Biochemist: Which surface of the Thiamine S protein from Methanofollis does this antibody Fv cover?

The target sequence is MECTLHFPREGVTLTYTGAAGDTWETALLSLGVNPDTVIVFANGVPVPQDDEIKIDEAEIISTCSRG

The starting Fv is VH: QVQLVQSGAEVKKPGASVKVSCKASGYTFTDYFMHWVRQAPGQGLEWMGYISPLTGKTSYHQNFKDRVTMTRDTSISTAYMELSRLRSDDTAVYYCARDLLPHITTYIMAIWGQGTTVTVSS VL: DIVMSQSPSSLSASVGDRVTITCKSSQSLDFEVIGRNLLAWYQQKPGKSPKLLIYWASTLESGVPDRFSGSGSGTDFTLTISSLQPEDFATYYCQQTRDGSTFGQGTKLEIK

This is the structural model for those sequences.
């Protein structure tokens, strides 16, 4: 399975590859993203991070300011 | 011991194609993205694209998109880069390079092949 | 493409000197979500492939001597060699990893 991860606020795009059954949380942790700091949007709709990745593209939106 | 071993030097004429191989050993080939980078004589490094060995999907830099094809054979842990319609300014050393982290493209190139010299001359 | 500019283009220094090489990007390389800057440094000796020294601006790659260090954020980055050794003769490249990959033009370090 392969999924493109867009970080629109940061202007970064990364590609994740993994096994069937991998979750959004698994992908975020592999990059070192704190799951509590972001929301995953699939087809424009927020999804639970413990959901299985079944699409090839998502947006990762940060929820807090680093400052 | 993690290694990337590339095919030998090539001499080509303008208009021909070249296919460079990169054999991986010492790690699970399908876990890491593979990049291709070239370096013209006396010049800097130019990223050409990557392939996912797991899926075979590729992403190419715009400058090479029309002429490059990256493939792999997972049964022999080997990645390939083919560049077509060669010009004299394609003369360079071509490197394969493995991404730093498994399962994600970081574009950080932790392990490099030894390079393959391709000379394009009439 | 994000443009990477290195300075100086070349320099000569003596064994034991502290050396700094700078790299500027045309766009910020800050990736706030992981708290890192998407910048790497490579060393290339004549006739050899590049070797990763530093990634995420300041993280030292395994096996790289601790006389090498990286610093900076946003658009301005520095590679420092704290006490130059004869084996440090090489060309050094910075690389942005935010949007594809772009390398600086290189800095050639010559040892007297």
């Amino acid at each position: 399975m392969e999924c493109t991860l867009h970080f629109p606020r940061e202007g970064v795009t990364l590609t994740y590859t993994g096994a069937a059954g991998d979750t959004w949380e698994t992908a975020l942790l592999s990059l070192g993203v704190n799951p509590d700091t972001v929301i995953v949007f699939a087809n424009g709709v927020p999804v639970p991070q413990d959901d299985e990745i079944k699409i090839d593209e998502a947006e990762i939106i940060s929820t807090c300011s680093r400052g | 011991q993690v290694q990337l071993v590339q095919s030998g030097a090539e001499v080509k004429k303008p208009g021909a194609s070249v296919k460079v191989s990169c054999k991986a050993s010492g790690y699970t080939f399908t876990d890491y993205f593979m990049h291709w980078v070239r370096q013209a004589p006396g010049q800097g490094l130019e990223w050409m694209g990557y392939i996912s060995p797991l899926t075979g999907k590729t992403s190419y830099h715009q400058n090479f998109k029309d002429r490059v094809t990256m493939t792999r054979d997972t049964s022999i842990s080997t990645a390939y880069m083919e560049l077509s319609r060669l010009r004299s300014d394609d003369t360079a050393v071509y490197y394969c390079a493995r991404d730093l982290l498994p399962h994600i493209t970081t574009y950080i190139m932790a392990i490099w092949g030894q390079g393959t010299t391709v000379t394009v001359s009439s | 493409d994000i443009v990477m500019s290195q300075s100086p283009s070349s320099l000569s220094a003596s064994v034991g000197d502290r050396v700094t090489i700078t790299c500027k990007s045309s766009q910020s390389l800050d990736f706030e979500v992981i708290g890192r800057n998407l910048l790497a440094w490579y060393q290339q000796k004549p006739g050899k492939s590049p070797k990763l020294l530093i990634y995420w601006a300041s993280t030292l790659e395994s096996g790289v001597p601790d006389r090498f260090s990286g610093s900076g954020s946003g658009t301005d980055f520095t590679l420092t060699i704290s006490s130059l050794q004869p084996e440090d003769f090489a060309t050094y490249y910075c690389q942005q990893t935010r949007d594809g990959s772009t390398f600086g033009q290189g800095t050639k370090l010559e040892i007297k």

Structural biologist: It covers an exposed strand near the target's N-terminus, an adjoining hydrophobic patch and flanking glutamates. CDR-H3 runs along the strand at target Thr15 and Thr17, CDR-H2 sits by target Glu2, and CDR-L1 lies over target Phe7, Glu10, Leu31 and Val33. Numbering is sequential along each chain and follows no antibody scheme. Structures and outcomes alike are computed rather than measured, with each effect drawn from a comparison of predicted interfaces. We judge every variant against the working design, meaning the best one so far.

Biochemist: What does VH I104S do in CDR-H3?

Structural biologist: Its predicted effect is strongly negative. VH Ile104 nestles among target Leu14, Tyr16 and Leu31, whereas the serine variant cannot be placed reliably on the target. A small polar side chain probably leaves that hydrophobic patch poorly covered.

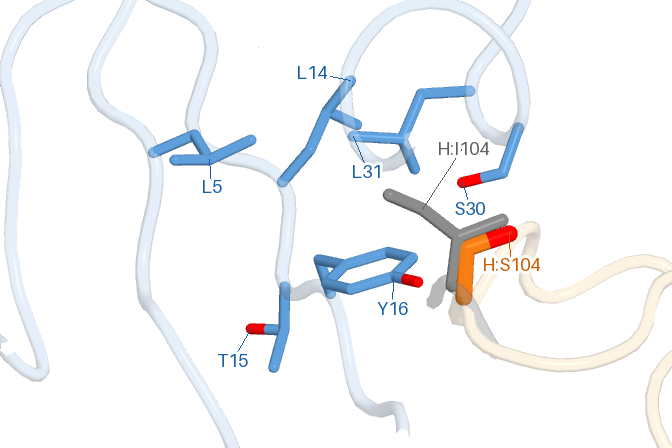
VH I104S, with the old side chain in gray, the new one in orange and target residues, including Leu14, Tyr16 and Leu31, in blue. These views use one predicted model apiece and draw its polar contacts as dashes; only those that persist from model to model count as bonds in the text.

Biochemist: And next door, VH T105P?

Structural biologist: That is strongly negative too. VH Thr105 hydrogen bonds to the backbone of target Thr15 through both its main chain and its side chain. With proline, no dependable complex emerges. Proline lacks both an amide hydrogen and a hydroxyl, and it restricts the backbone, so it is likely a poor partner for a strand edge.

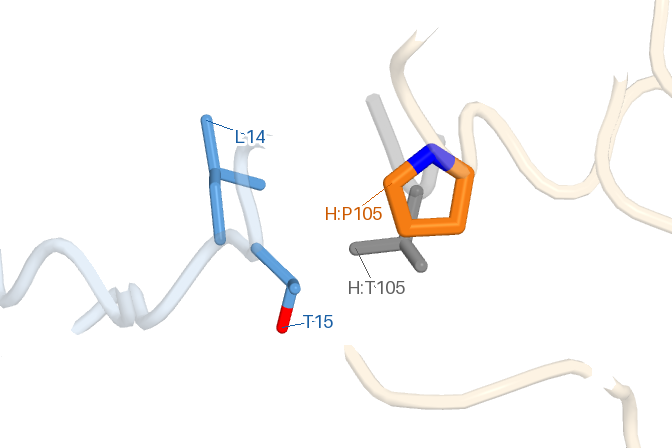
VH T105P beside target Leu14 and Thr15.

Biochemist: How does VH F33Y fare in CDR-H1?

Structural biologist: The effect is negative. VH Phe33 rests against target Thr15 and Thr17. Tyrosine keeps those contacts and adds a hydrogen bond to target Glu2, while VH His103 gains packing against target Thr17. The contacts do not explain the decline, but they show that an added hydrogen bond need not improve a design.

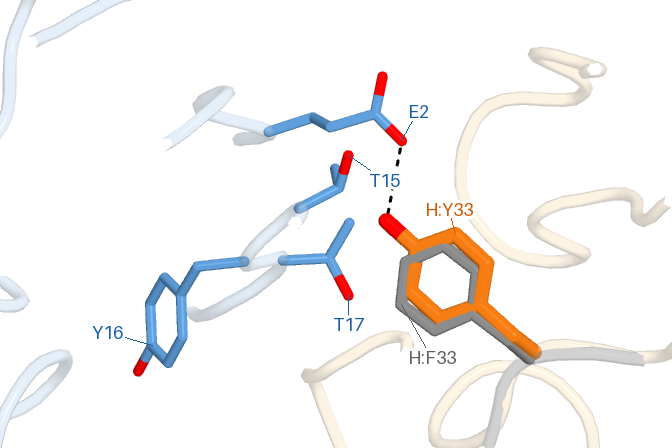
VH F33Y with target Glu2, Thr15 and Thr17.

Biochemist: What about VL G35W, which puts a large ring into CDR-L1?

Structural biologist: It comes out neutral. Neither glycine nor tryptophan makes a lasting contact with the target, so the added bulk seems to find nothing to grip or obstruct. Glycine stays.

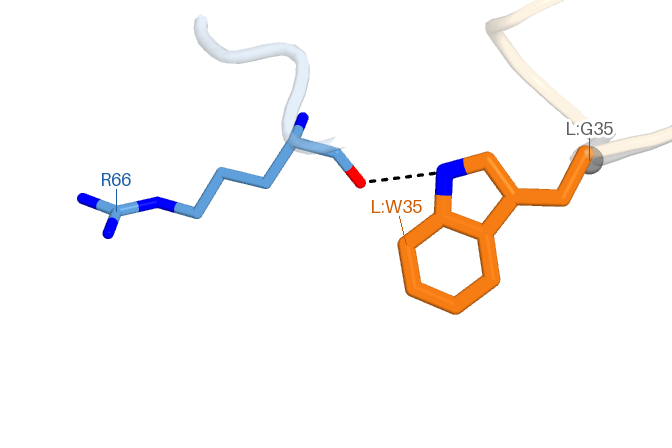
VL G35W shown with target Arg66.

Biochemist: Back in CDR-H3, what happens with VH H103L?

Structural biologist: The prediction is negative. VH His103 lies against target Tyr16, pairs its main chain with that of target Thr17, and also bonds to that backbone through its side chain. Leucine preserves the main-chain pairing and touches both residues, but its side chain cannot hydrogen bond. Extra packing apparently does not replace that polar link.

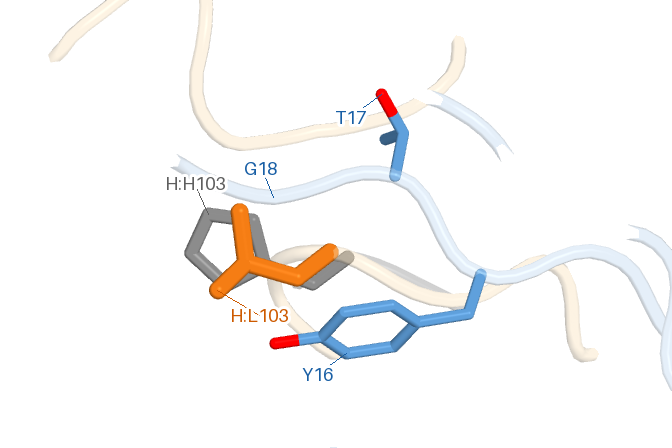
VH H103L alongside target Tyr16, Thr17 and Gly18.

Biochemist: What does a single methyl group do, in VL G35A?

Structural biologist: The effect is again neutral. Alanine, like the glycine it replaces, has no consistent partner on the target. Since small and large replacements behave alike, this position appears to contribute little to the interface.

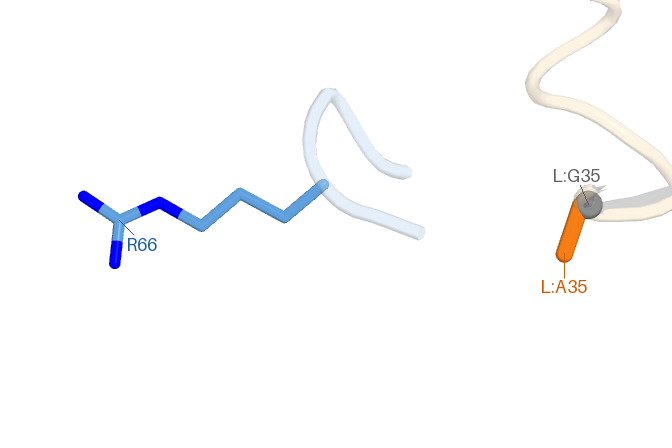
VL G35A shown with target Arg66.

Biochemist: Turning to CDR-H2, how does VH S52Y compare?

Structural biologist: It has a large negative effect. VH Ser52 only grazes target Glu2 and Thr17, yet the tyrosine variant has no trustworthy placement. My inference is that the ring lacks room. A residue with little direct contact can still occupy a tight space.

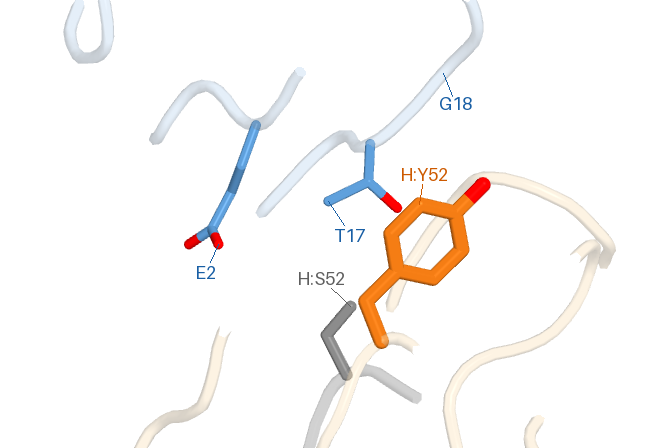
VH S52Y near target Glu2, Thr17 and Gly18.

Biochemist: And VH T55A, in the same loop?

Structural biologist: The prediction is essentially unchanged. VH Thr55 hydrogen bonds to target Glu2, and alanine simply sits against that glutamate. The bond may be worth little because water can satisfy the carboxylate instead. The working design keeps threonine.

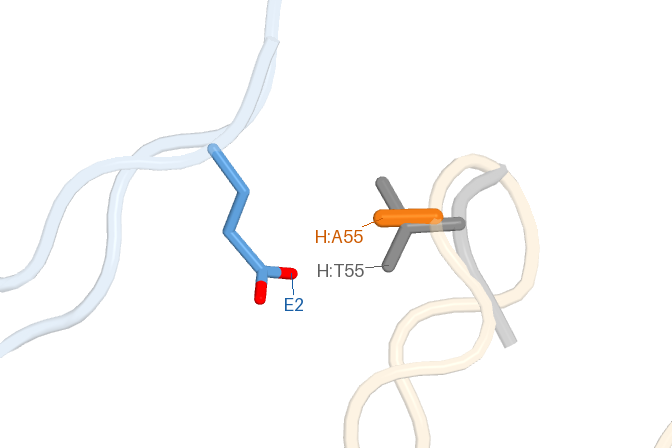
VH T55A next to target Glu2.

Biochemist: What does proline do in CDR-H1, as VH F33P?

Structural biologist: That substitution is negative. Where phenylalanine covers target Thr15 and Thr17, proline leaves the arrangement of the complex uncertain. Lost ring contacts or an altered backbone could be responsible. Tyrosine also falls short here, so plain phenylalanine is the preferred residue among those tried.

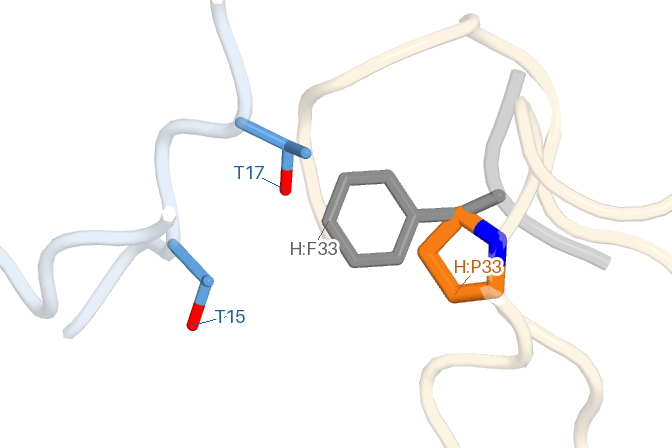
VH F33P with target Thr15 and Thr17.

Biochemist: VL I34R introduces a charge into CDR-L1. What follows?

Structural biologist: A strongly negative effect. VL Ile34 makes a hydrophobic contact with target Val33, and the arginine variant settles into no convincing position. A long, charged side chain is presumably costly against this nonpolar surface, although there are no reliable new contacts to confirm that.

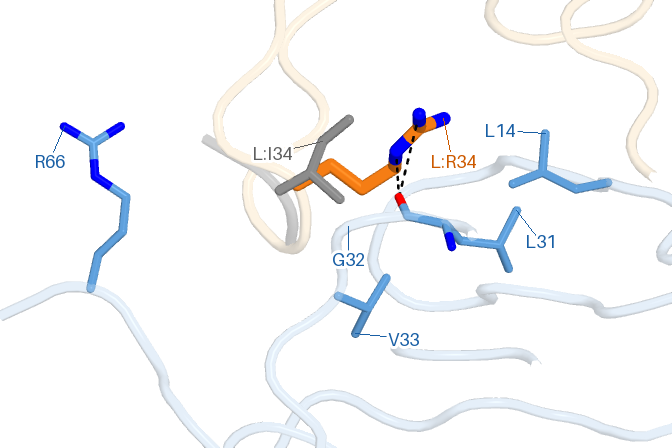
VL I34R with target Leu31, Gly32, Val33 and Arg66.

Biochemist: How about VH T105S?

Structural biologist: This one is neutral. Serine reproduces threonine's main-chain and side-chain hydrogen bonds to the backbone of target Thr15. Elsewhere, VH Thr55 gains packing against target Glu2, and VH His103 against target Thr17, with no net benefit. Set beside the proline result, this suggests that the hydrogen bonding matters and the methyl group is dispensable. The starting Fv is still the working design.

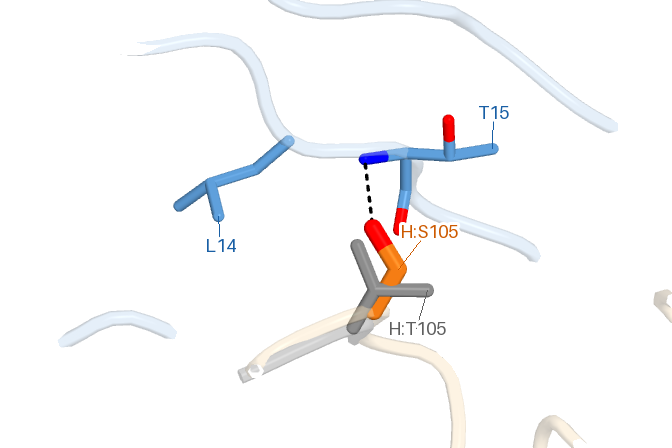
VH T105S beside target Leu14 and Thr15.

Biochemist: VL E32S removes a charge from CDR-L1. What follows there?

Structural biologist: The predicted effect is positive, and this variant becomes the working design. VL Glu32 sits close to target Glu10, putting like charges together. Serine merely brushes that glutamate, and VL Arg98 gains a hydrogen bond to the backbone of target Gly11. Relief of repulsion is the likely reason, since serine itself adds so little contact.

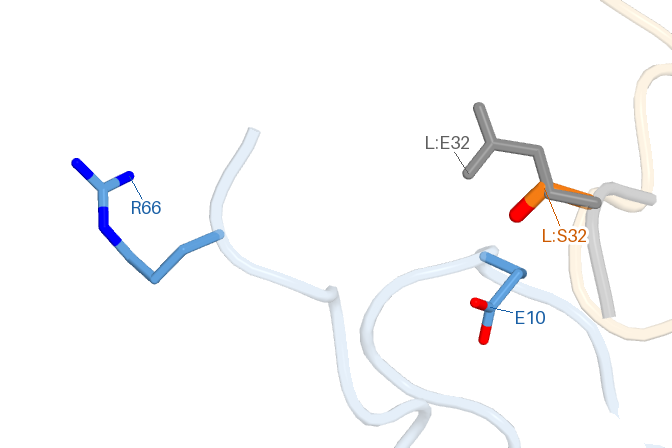
VL E32S with target Glu10 and Arg66.

Biochemist: With that serine carried forward, what does VH I104A do?

Structural biologist: It is strongly negative. In the working design, VH Ile104 contacts target Leu14 and Leu31, but alanine reaches only Leu31. A new contact between VL Ile34 and target Gly32 does not compensate. As both alanine and serine do badly, the position seems to need enough bulk to span the leucines, and being nonpolar is insufficient.

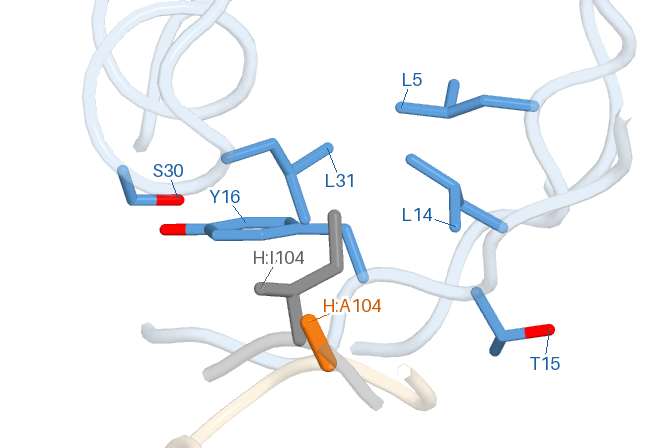
VH I104A among target Leu14, Tyr16 and Leu31.

Biochemist: What is the result of VH L54N in CDR-H2?

Structural biologist: A large positive effect, so it joins VL E32S in the working design. Leucine leans on target Thr17 and Gly18, whereas asparagine hydrogen bonds to Thr17 and to the backbone of Gly18. Nearby, target Glu2 gains a hydrogen bond from VH Ser52 and packing from VH Thr55, although VL Arg98 loses its bond to target Gly11. An amide probably suits the hydroxyl and exposed backbone here better than a hydrocarbon does, and it may help seat the rest of the loop.

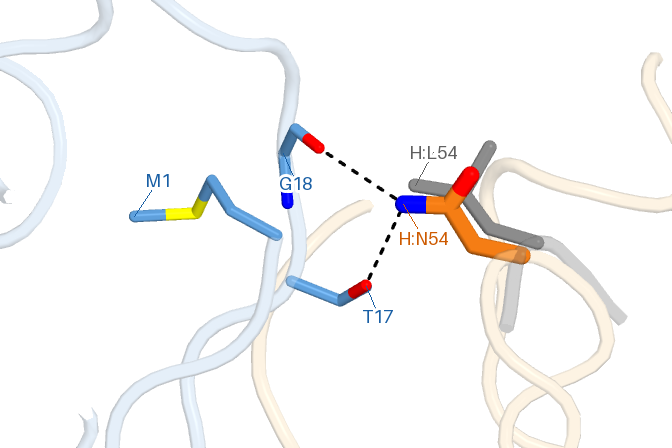
VH L54N near target Met1, Thr17 and Gly18.

Biochemist: And farther along that loop, VH T58A?

Structural biologist: There is no appreciable effect. Neither threonine nor alanine engages the target in any sustained way, which fits a position outside the interface. The substitution is not carried forward.

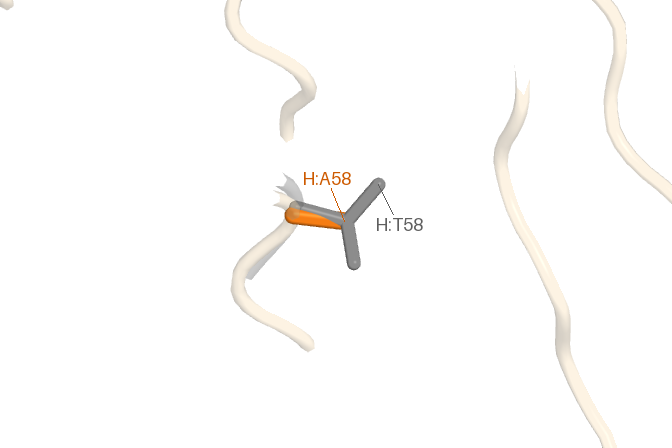
VH T58A, with no target residue close enough to be drawn.

Biochemist: How does VL V33P turn out in CDR-L1?

Structural biologist: Positive, and the working design takes it on. Proline touches the same target residues as valine: Phe7, Glu10 and Val33. The neighbouring VL Ser32 now hydrogen bonds to target Glu10, while VL Leu38 loses contact with target Val12. Proline may hold the loop in a shape that presents the serine to the glutamate while preserving its own packing.

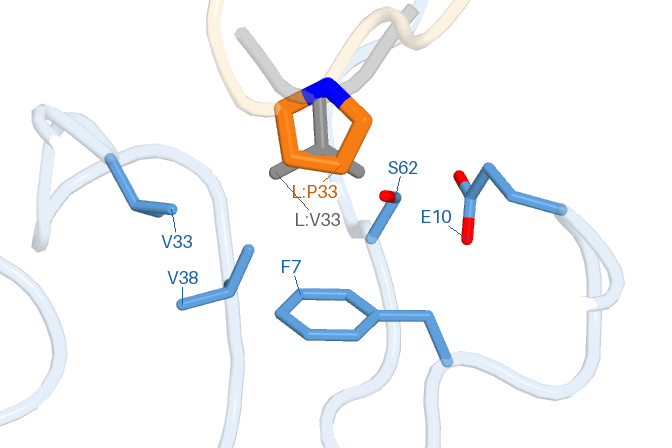
VL V33P with target Phe7, Glu10 and Val33.

Biochemist: On that background, what does VH S52N do?

Structural biologist: Its effect is negative. VH Ser52 hydrogen bonds to target Glu2 in the working design. Asparagine keeps that bond and adds both a hydrogen bond and packing with target Thr17, but VH Thr55 loses its packing against Glu2. Together with the tyrosine variant, this suggests that larger side chains disturb the loop's fit.

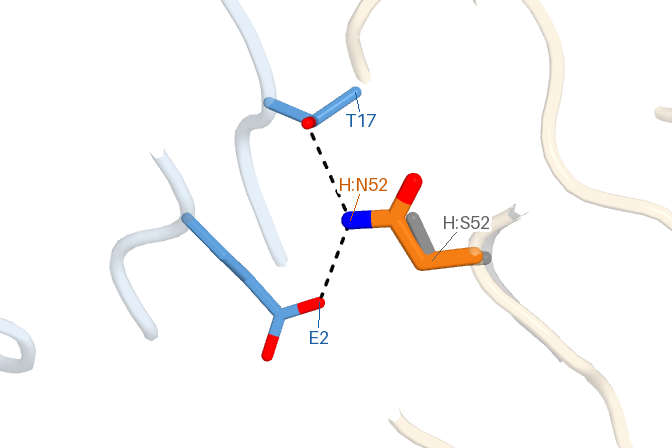
VH S52N near target Glu2 and Thr17.

Biochemist: What about an aromatic ring in CDR-H3, with VH I104F?

Structural biologist: The predicted effect is negative. Phenylalanine retains isoleucine's contacts with target Leu14 and Leu31 and also reaches target Leu5, Tyr16, Ala27 and Ser30. However, VH Lys57 loses contact with target Glu2, as does VL Phe31 with target Leu31. The ring may fill its own site at the expense of the surrounding loops. With alanine and serine apparently too small, isoleucine looks like the closest fit.

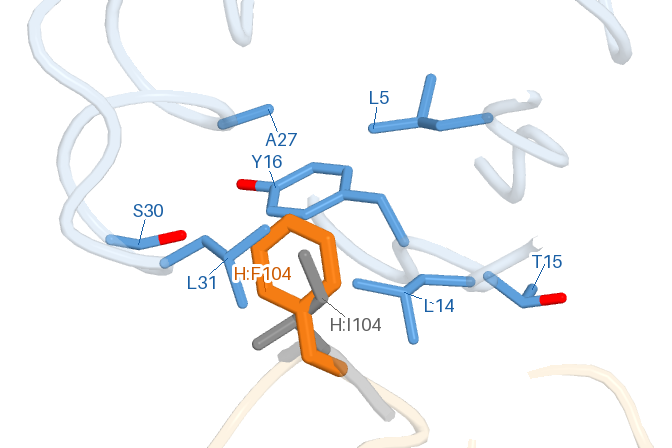
VH I104F among target Leu5, Leu14, Tyr16, Ala27, Ser30 and Leu31.

Biochemist: Which design ranks highest overall?

Structural biologist: The one combining VH L54N with VL E32S and V33P. It ranks far above the starting Fv, and its interface is predicted with confidence, though actual binding is unknown.

Its sequence is VH: QVQLVQSGAEVKKPGASVKVSCKASGYTFTDYFMHWVRQAPGQGLEWMGYISPNTGKTSYHQNFKDRVTMTRDTSISTAYMELSRLRSDDTAVYYCARDLLPHITTYIMAIWGQGTTVTVSS VL: DIVMSQSPSSLSASVGDRVTITCKSSQSLDFSPIGRNLLAWYQQKPGKSPKLLIYWASTLESGVPDRFSGSGSGTDFTLTISSLQPEDFATYYCQQTRDGSTFGQGTKLEIK

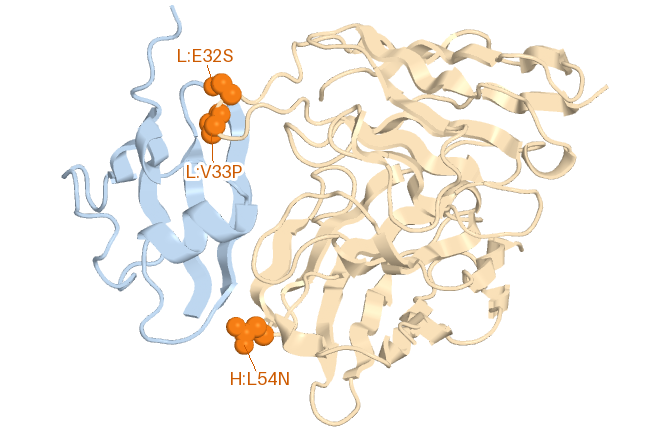
The whole final complex, with the target in pale blue, the binder in pale orange and the side chains that differ from the start as orange spheres.

Biochemist: So what does this target want from a binder?

Structural biologist: The predictions favor a CDR-H3 that pairs with the exposed strand at target Thr15 and Thr17, supported by histidine at VH 103 and threonine or serine at VH 105. Between them, VH 104 does best with a medium-sized hydrophobic side chain, isoleucine, spanning target Leu14 and Leu31. VH Phe33 covers the strand's threonines. In CDR-H2, the preference is for compact polar residues, with VH Ser52 facing target Glu2 and VH Asn54 meeting target Thr17 and Gly18.

On the VL side, the favored arrangement places Phe31, Pro33 and Ile34 over the target's hydrophobic patch, with uncharged VL Ser32 beside target Glu10. VL 35, VH 55 and VH 58 tolerate the substitutions tried but gain nothing from them.

The predictions argue against an acidic residue at VL 32, arginine at VL 34, leucine at VH 54 or 103, proline at VH 105, and tyrosine or proline at VH 33. They also disfavor enlarging VH Ser52 and either shrinking or enlarging VH Ile104, even when the new side chain touches more of the target.